Student: How does the starting design, a 68-residue minibinder, sit on adenosine deaminase from Cellulomonas sp. 14-74-6?

Target: MLGETAALVRDARIPLEVCPSSNLQTGVAATMADHPVDRLHRLGFEVTISCDNRLVSRTTLSREYALLVETFGWTLDDVRTTVDRAVRAAFVDDDTRERIAGRVDRTWPH

Starting binder: VDEIIDSPNRAILVQKMKSGDSMTIELKVVRNSDGTYNVTEIMRHVDKDDPSKKILLQEERLRVPPPQ

In silico complex, binder last:
């Protein structure tokens, strides 16, 4: 059971931007399975997935999602949920947000 | 998340790693007079053998409207 402050963050849909590969590149013996991202997602937090463009080892968003699929069994629905969260959270006007959301919907695999 | 340490303006979500170290997410939430929230989100790695040894992994600060 979440406490009051954690529940507020979840229920207010406050974005939690996570860059899994970057978070694990600390030189400690950590694997993706150790990362809290999946449990946060399952608890209903507004988790969004990004890639870190500051690292020497460049990664793409597709590689981040592939790791989540391989490690935690994320489905296309799990991935779509995080994409929808990112679109909702984007600092863009409503017209741009709608255009992006429409493109996501049109291109989504079935 | 293995543990949640919660108080009126702050929560720490703890994920224990296979090594025994932890990844923590600290959420600091302050309600403003206009109804918006200032939220600070801090992710750290914590050494199981020396808890004062914390590595900052990620930090974000947000100002968000109240929930609908």
């Amino acid at each position: 059971m979440l406490g009051e402050t954690a529940a507020l963050v979840r229920d207010a849909r406050i974005p939690l931007e996570v860059c899994p590969s970057s978070n694990l590149q600390t030189g400690v013996a950590a694997t993706m399975a150790d990362h809290p991202v999946d449990r946060l997602h399952r608890l209903g937090f507004e988790v969004t997935i990004s890639c870190d463009n500051r690292l020497v080892s460049r990664t793409t968003l597709s590689r981040e999602y592939a790791l989540l699929v391989e490690t935690f069994g994320w489905t296309l629905d799990d991935v779509r949920t995080t994409v929808d969260r990112a679109v909702r959270a984007a600092f863009v006007d409503d017209d741009t947000r709608e255009r992006i959301a429409g493109r996501v919907d049109r291109t989504w695999p079935h | 998340v293995d543990e949640i340490i919660d108080s009126p303006n702050r929560a720490i979500l703890v994920q224990k790693m296979k090594s025994g170290d932890s990844m923590t997410i600290e959420l600091k939430v302050v309600r403003n007079s206009d109804g918006t929230y200032n939220v600070t989100e801090i992710m750290r790695h914590v050494d199981k053998d020396d808890p004062s040894k914390k590595i900052l992994l990620q930090e974000e600060r947000l100002r968000v409207p109240p929930p609908q």

Tutor: Every structure and outcome here comes from a prediction model, and none from a laboratory measurement. The binder lays five strands against the target's helices, loops and a short strand. Binder Leu13, Ile25, Leu27 and Val39 meet target Phe45, Leu40, Val9 and Ile14, respectively, with hydrogen bonds around this hydrophobic patch. Each design is built from and compared with the best so far, called the reference.

Student: What happens with Arg10 to Pro? That binder arginine, in strand 2, only grazes target Thr5.

Tutor: The design is predicted to bind much worse. Pro10 finds no stable contact, and binder Asp6 loses its hold on target Thr5. Proline restricts the backbone and lacks an amide hydrogen, so it may distort the strand.

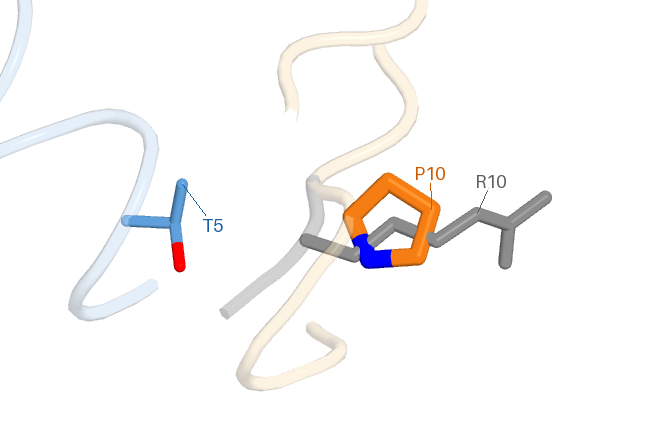
Arg10 to Pro near target Thr5, with the old side chain gray, the new one orange and target residues blue. In every panel, a dashed line is a polar contact in that particular model; the text goes by what most predictions agree on, which may be fewer bonds.

Student: How about Ile4 to Glu with Leu13 to Val? The original residues rest on target Leu2 and Phe45, respectively.

Tutor: This pair is far inferior by the score, and the model cannot place the binder with confidence. Adding charge at one hydrophobic contact and shortening another could both hurt, but their effects cannot be separated.

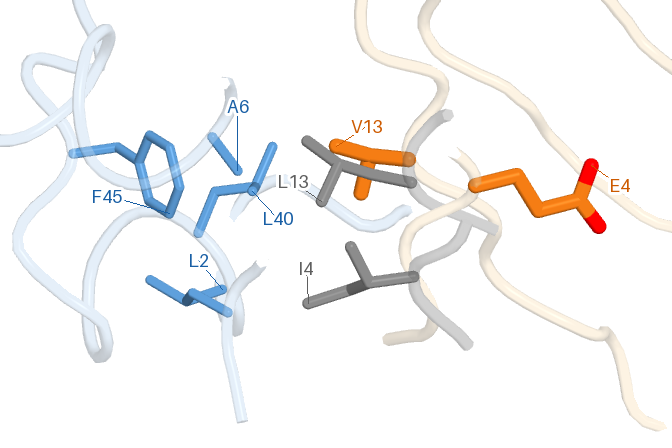
Ile4 to Glu and Leu13 to Val, with target Leu2, Ala6, Leu40 and Phe45.

Student: And Val1 to Trp with Pro8 to Ser? Val1 touches target Leu40 and Leu43, while Pro8's backbone hydrogen-bonds to target Thr5.

Tutor: Together they are predicted to weaken binding. Ser8 keeps the bond and Trp1 additionally reaches target Pro36 and Arg39, but binder Leu13 leaves target Phe45. The bulky ring may disturb nearby packing, or losing proline may loosen the loop.

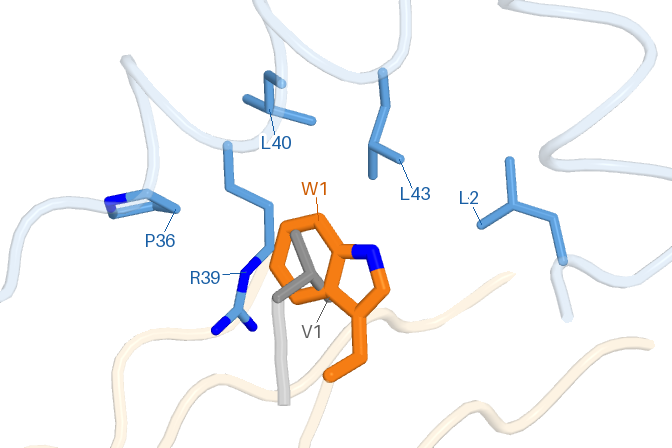
Val1 to Trp, with target Leu2, Pro36, Arg39, Leu40 and Leu43.

Student: What about Met17 to Ile with Gln58 to Phe? Met17 lies against target Ala30 and Asp34. Gln58, in strand 5, hydrogen-bonds to target Asn23 and the backbone of target Glu17.

Tutor: The combination is predicted to be very harmful. Ile17 keeps both partners, whereas Phe58 merely leans on target Glu17. Its ring cannot replace the amide's hydrogen bonds, making it the likelier cause, though not an isolated one.

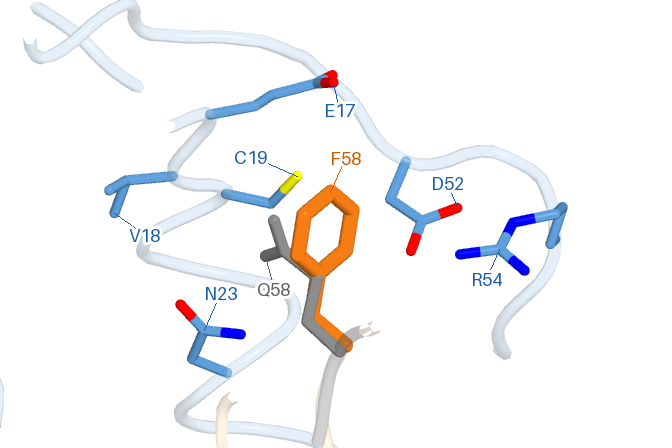
Gln58 to Phe, with target Glu17, Val18, Cys19 and Asn23 among the residues drawn.

Student: Suppose the only substitution is Gln58 to Lys, at that same site by target Glu17 and Asn23?

Tutor: Lysine is predicted to weaken binding greatly, and no reliable pose emerges. A positive charge near glutamate sounds attractive, but lysine's side chain only donates hydrogen bonds. Glutamine both donates and accepts, which this site may require.

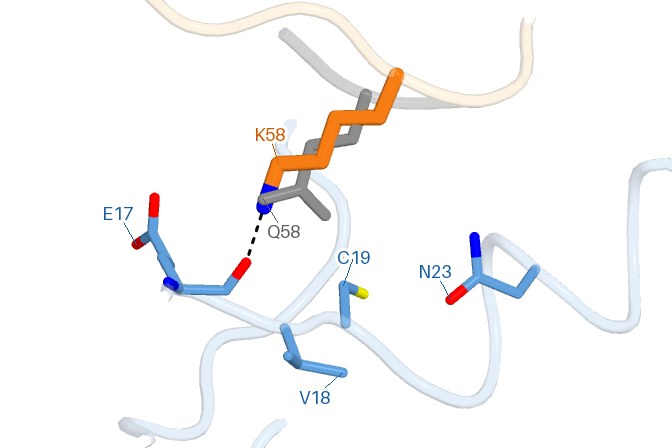
Gln58 to Lys, with target Glu17, Val18, Cys19 and Asn23.

Student: What does Ile4 to Arg do, where strand 1 meets target Leu2?

Tutor: That design is markedly inferior by the score. Arg4 has no lasting partner, and binder Asp6 loses contacts with target Thr5 and Ala6. Both charges have now fared badly here, glutamate as part of a pair, suggesting that the position needs a hydrophobic side chain.

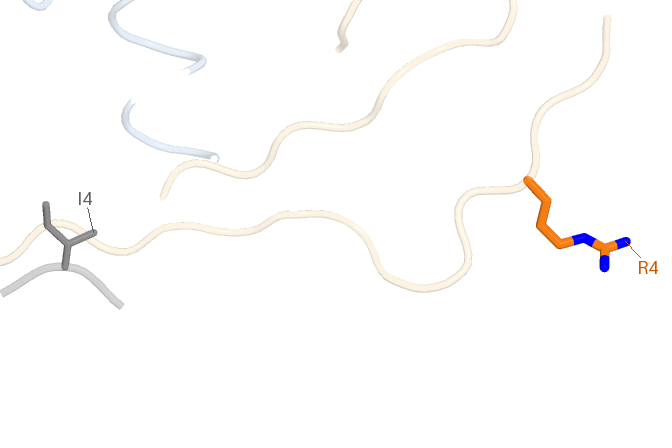
Ile4 to Arg, with the old binder laid onto the new pose and no target residue near enough to draw.

Student: Take Asp6 to Phe with Glu41 to His. Asp6 hydrogen-bonds to the backbone of target Glu4, Thr5 and Ala6, and Glu41 touches target Leu16.

Tutor: The result is predicted to bind worse. His41 retains its contact and adds a bond to the target's Glu17 backbone, but Phe6 settles on nothing. Aspartate probably caps the start of the target helix, accepting bonds from exposed amide groups, which phenylalanine cannot do. Either substitution could still contribute.

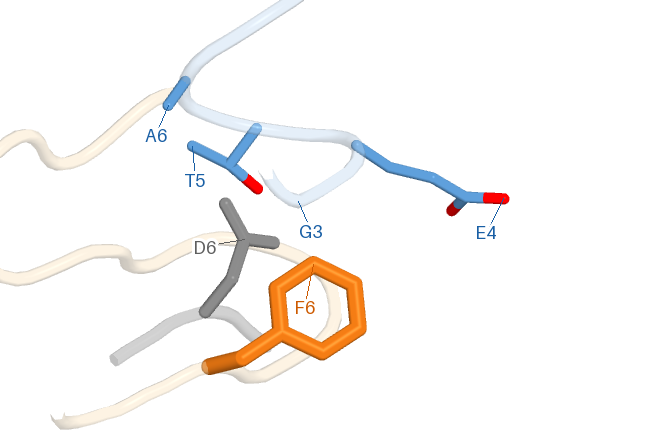
Asp6 to Phe, with target Gly3, Glu4, Thr5 and Ala6.

Student: What if Gln58, the partner of target Glu17 and Asn23, becomes similar in size but nonpolar, with Gln58 to Met?

Tutor: Methionine is predicted to be very harmful. It only brushes target Glu17 and makes neither hydrogen bond. The amide's chemistry seems to matter more than simply filling the space.

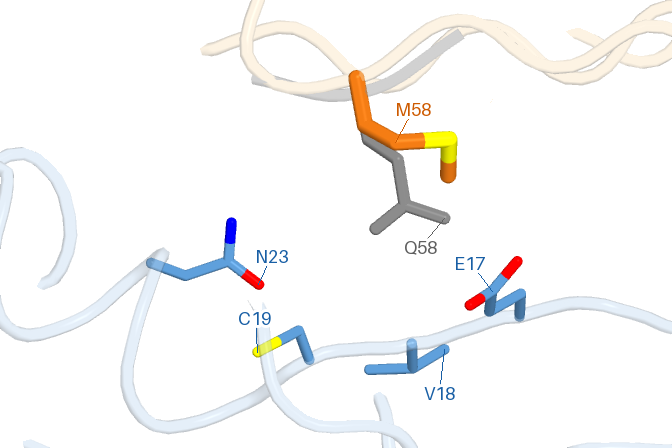
Gln58 to Met, with target Glu17, Val18, Cys19 and Asn23.

Student: And Glu60 to Asn? This strand 5 glutamate sits close to the like charge of target Glu17.

Tutor: The substitution is predicted to strengthen binding, so this design becomes the reference. Asn60 hydrogen-bonds to the target's Glu17 backbone, and binder Leu57 gains contact with target Asn23. A neutral amide plausibly relieves the repulsion while remaining polar.

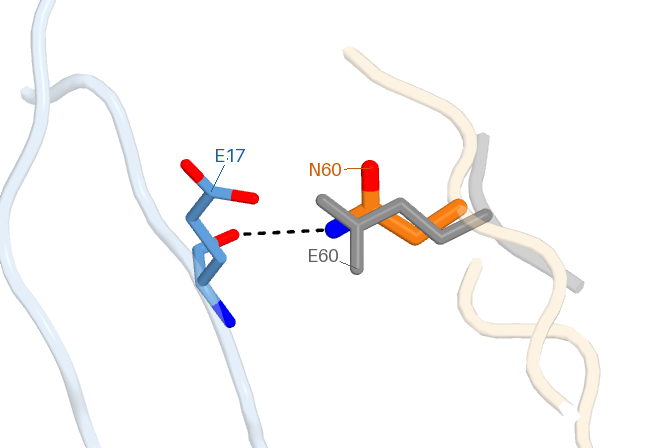
Glu60 to Asn, beside target Glu17.

Student: With Asn60 in place, what about Ala11 to Arg and Leu62 to Ile? Ala11 nestles against target Thr5 and Ala6, and Leu62 against target Pro15.

Tutor: This design is predicted to bind far worse, and its placement is uncertain. Arginine may be too large for alanine's space, though isoleucine's different branching could also matter.

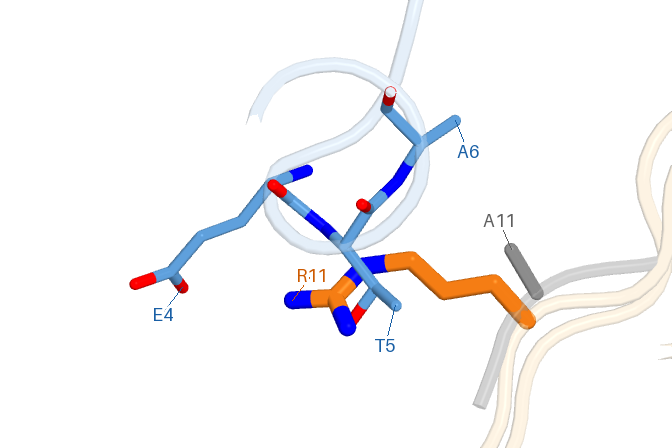
Ala11 to Arg, with the variant laid onto the earlier pose beside target Glu4, Thr5 and Ala6.

Student: How do Glu41 to Asp and Leu57 to Tyr fare? Glu41 contacts target Leu16, while Leu57 contacts target Asn23 and Thr26.

Tutor: By the score, they are greatly inferior. Asp41 keeps its partner, but Tyr57 loses target Thr26, and binder Gln58 loses a bond it makes in the reference to the target's Cys19 backbone. The larger ring may unsettle strand 5, although the shorter acid cannot be excluded.

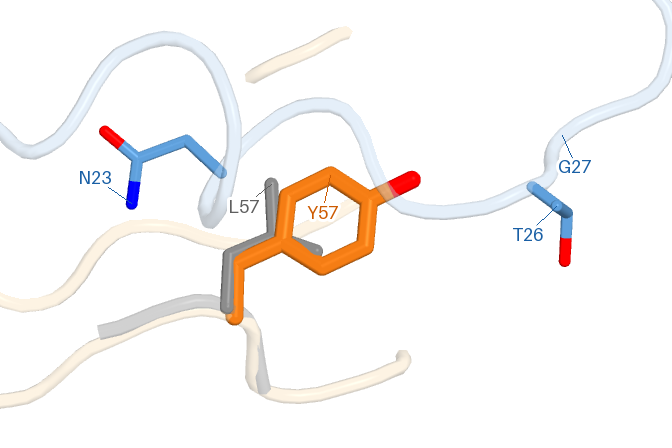
Leu57 to Tyr, with target Asn23, Thr26 and Gly27.

Student: Consider Arg10 to His with Gln58 to His. Arg10 skims target Thr5, and Gln58 now bonds to target Asn23 and the backbone of target Glu17 and Cys19.

Tutor: The pair is predicted to weaken binding. His10 remains marginal. His58 hydrogen-bonds to target Glu17 but misses Cys19 and Asn23, and binder Asn60 loses its bond. A polar ring seems to reproduce only part of glutamine's network, though neither substitution is isolated.

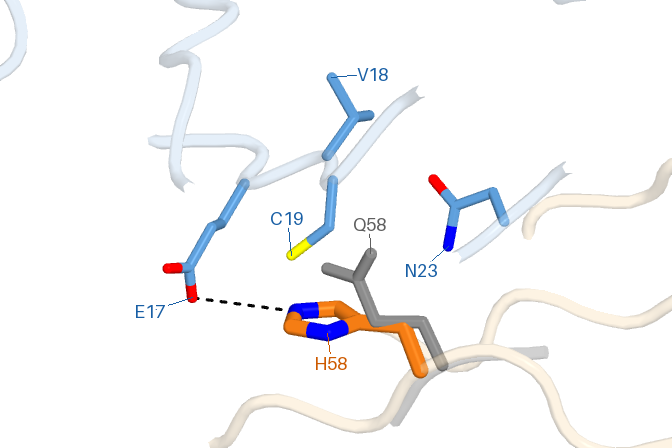
Gln58 to His, with target Glu17, Val18, Cys19 and Asn23.

Student: And Asp6 to Arg with Gln58 to Trp? These replace the backbone bonds to target Glu4 through Ala6, and the network with target Glu17, Cys19 and Asn23.

Tutor: This design is predicted to bind much worse. Arg6 bonds to the target's Met1 backbone instead of the helix. Trp58 keeps a backbone bond to target Glu17 but only packs against Cys19 and loses Asn23. Disrupting two polar anchors probably explains the result, with the share of each unknown.

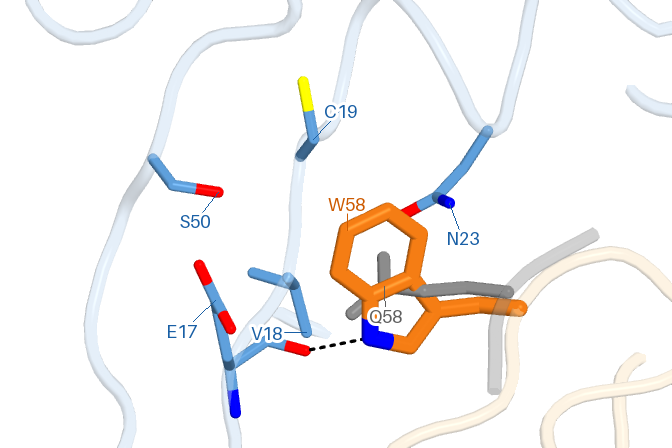
Gln58 to Trp, with target Glu17, Val18, Cys19, Asn23 and Ser50.

Student: What about Val39 to Phe, where strand 4 rests on target Ile14?

Tutor: It is predicted to be harmless, scoring about level with the reference, which stays. Phe39 spans target Val9, Ile14 and Leu16. The patch apparently has room for a ring, but the contacts do not explain why the extra packing brings no gain.

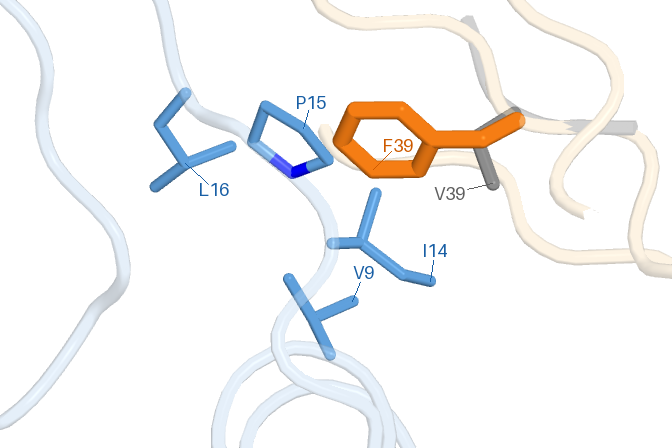
Val39 to Phe, with target Val9, Ile14, Pro15 and Leu16.

Student: And Lys18 to Ser? That loop lysine hydrogen-bonds through its backbone to target Asp34.

Tutor: Predicted binding is essentially unchanged, and the substitution is not kept. Ser18 preserves the backbone bond and adds another to target Asp34. An extra bond in a loop may gain little over bonding with water.

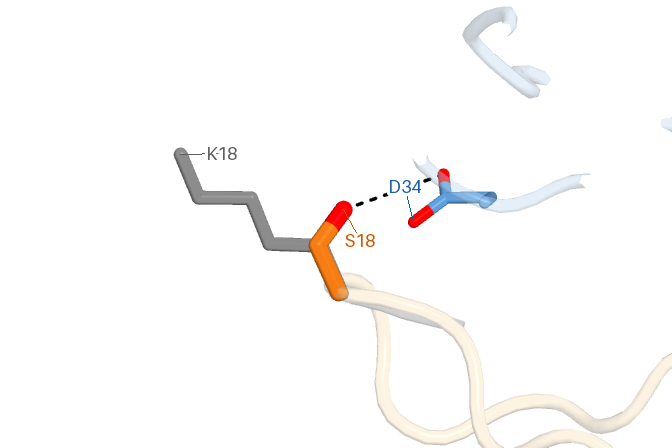
Lys18 to Ser, beside target Asp34.

Student: What comes of Val29 to Leu with Val64 to Trp? The valines touch target Thr5 and Ile14, respectively.

Tutor: This design is superior by the score and becomes the reference. Leu29 reaches target Leu8 and Val9. Trp64 covers target Ile14, Pro15, Arg88 and Ala89 and bonds to the target's Ala12 backbone. Larger side chains probably bury more hydrophobic surface, but the credit belongs to the pair.

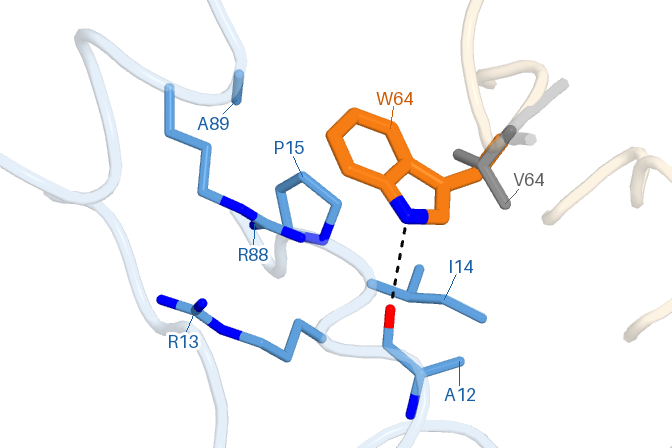
Val64 to Trp, with target Ala12, Arg13, Ile14, Pro15, Arg88 and Ala89.

Student: On that background, what about Val39 to Phe with His45 to Gln? Val39 touches target Ile14, and His45 now lies against target Thr26.

Tutor: Together they are predicted to be helpful, and both are kept. Phe39 again spans target Val9, Ile14 and Leu16, while Gln45 packs against target Val28 and bonds to its backbone. Phe39's earlier neutral result points toward Gln45, but the background has changed, so the ring may contribute too.

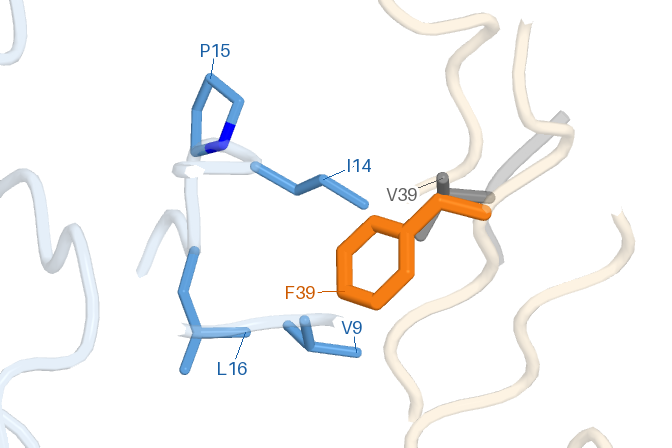
Val39 to Phe, with target Val9, Ile14, Pro15 and Leu16.

Student: Which design is best overall?

Tutor: This last one, carrying Leu29, Phe39, Gln45, Asn60 and Trp64. It is predicted to bind far better than the start, with a confidently modelled interface.

Final binder: VDEIIDSPNRAILVQKMKSGDSMTIELKLVRNSDGTYNFTEIMRQVDKDDPSKKILLQENRLRWPPPQ

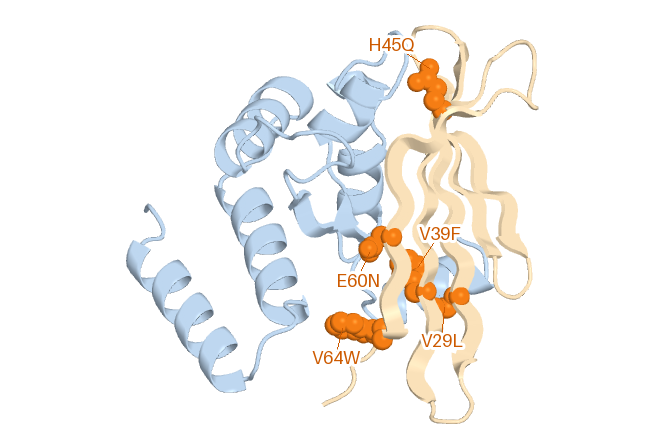
The final complex, with the target pale blue, the binder pale orange and side chains that differ from the start as orange spheres.

Student: So what does this target want from a binder?

Tutor: The predictions favor a hydrophobic center with precise polar anchors around it. Binder Leu27, Leu29, Tyr37, Phe39 and Trp64 together cover target Leu8, Val9, Ile14, Pro15 and Leu16, and larger side chains fit at 29, 39 and 64. Binder Ile4 and Leu13 supply hydrophobic partners for target Leu2 and Phe45.

Among the binder's polar positions, the predictions favor aspartate at 6 for the helix start, and glutamine at 58 for target Glu17, Cys19 and Asn23. Neutral amides also suit 45 and 60. Asn60's bond is absent from the final model, so its value may lie mainly in removing repulsion.

They argue against charge at binder position 4, proline at 10, an acid at 60 and every tested replacement of Gln58. Bulk at 1, 11 and 57 also looks risky, though that evidence comes only from paired substitutions.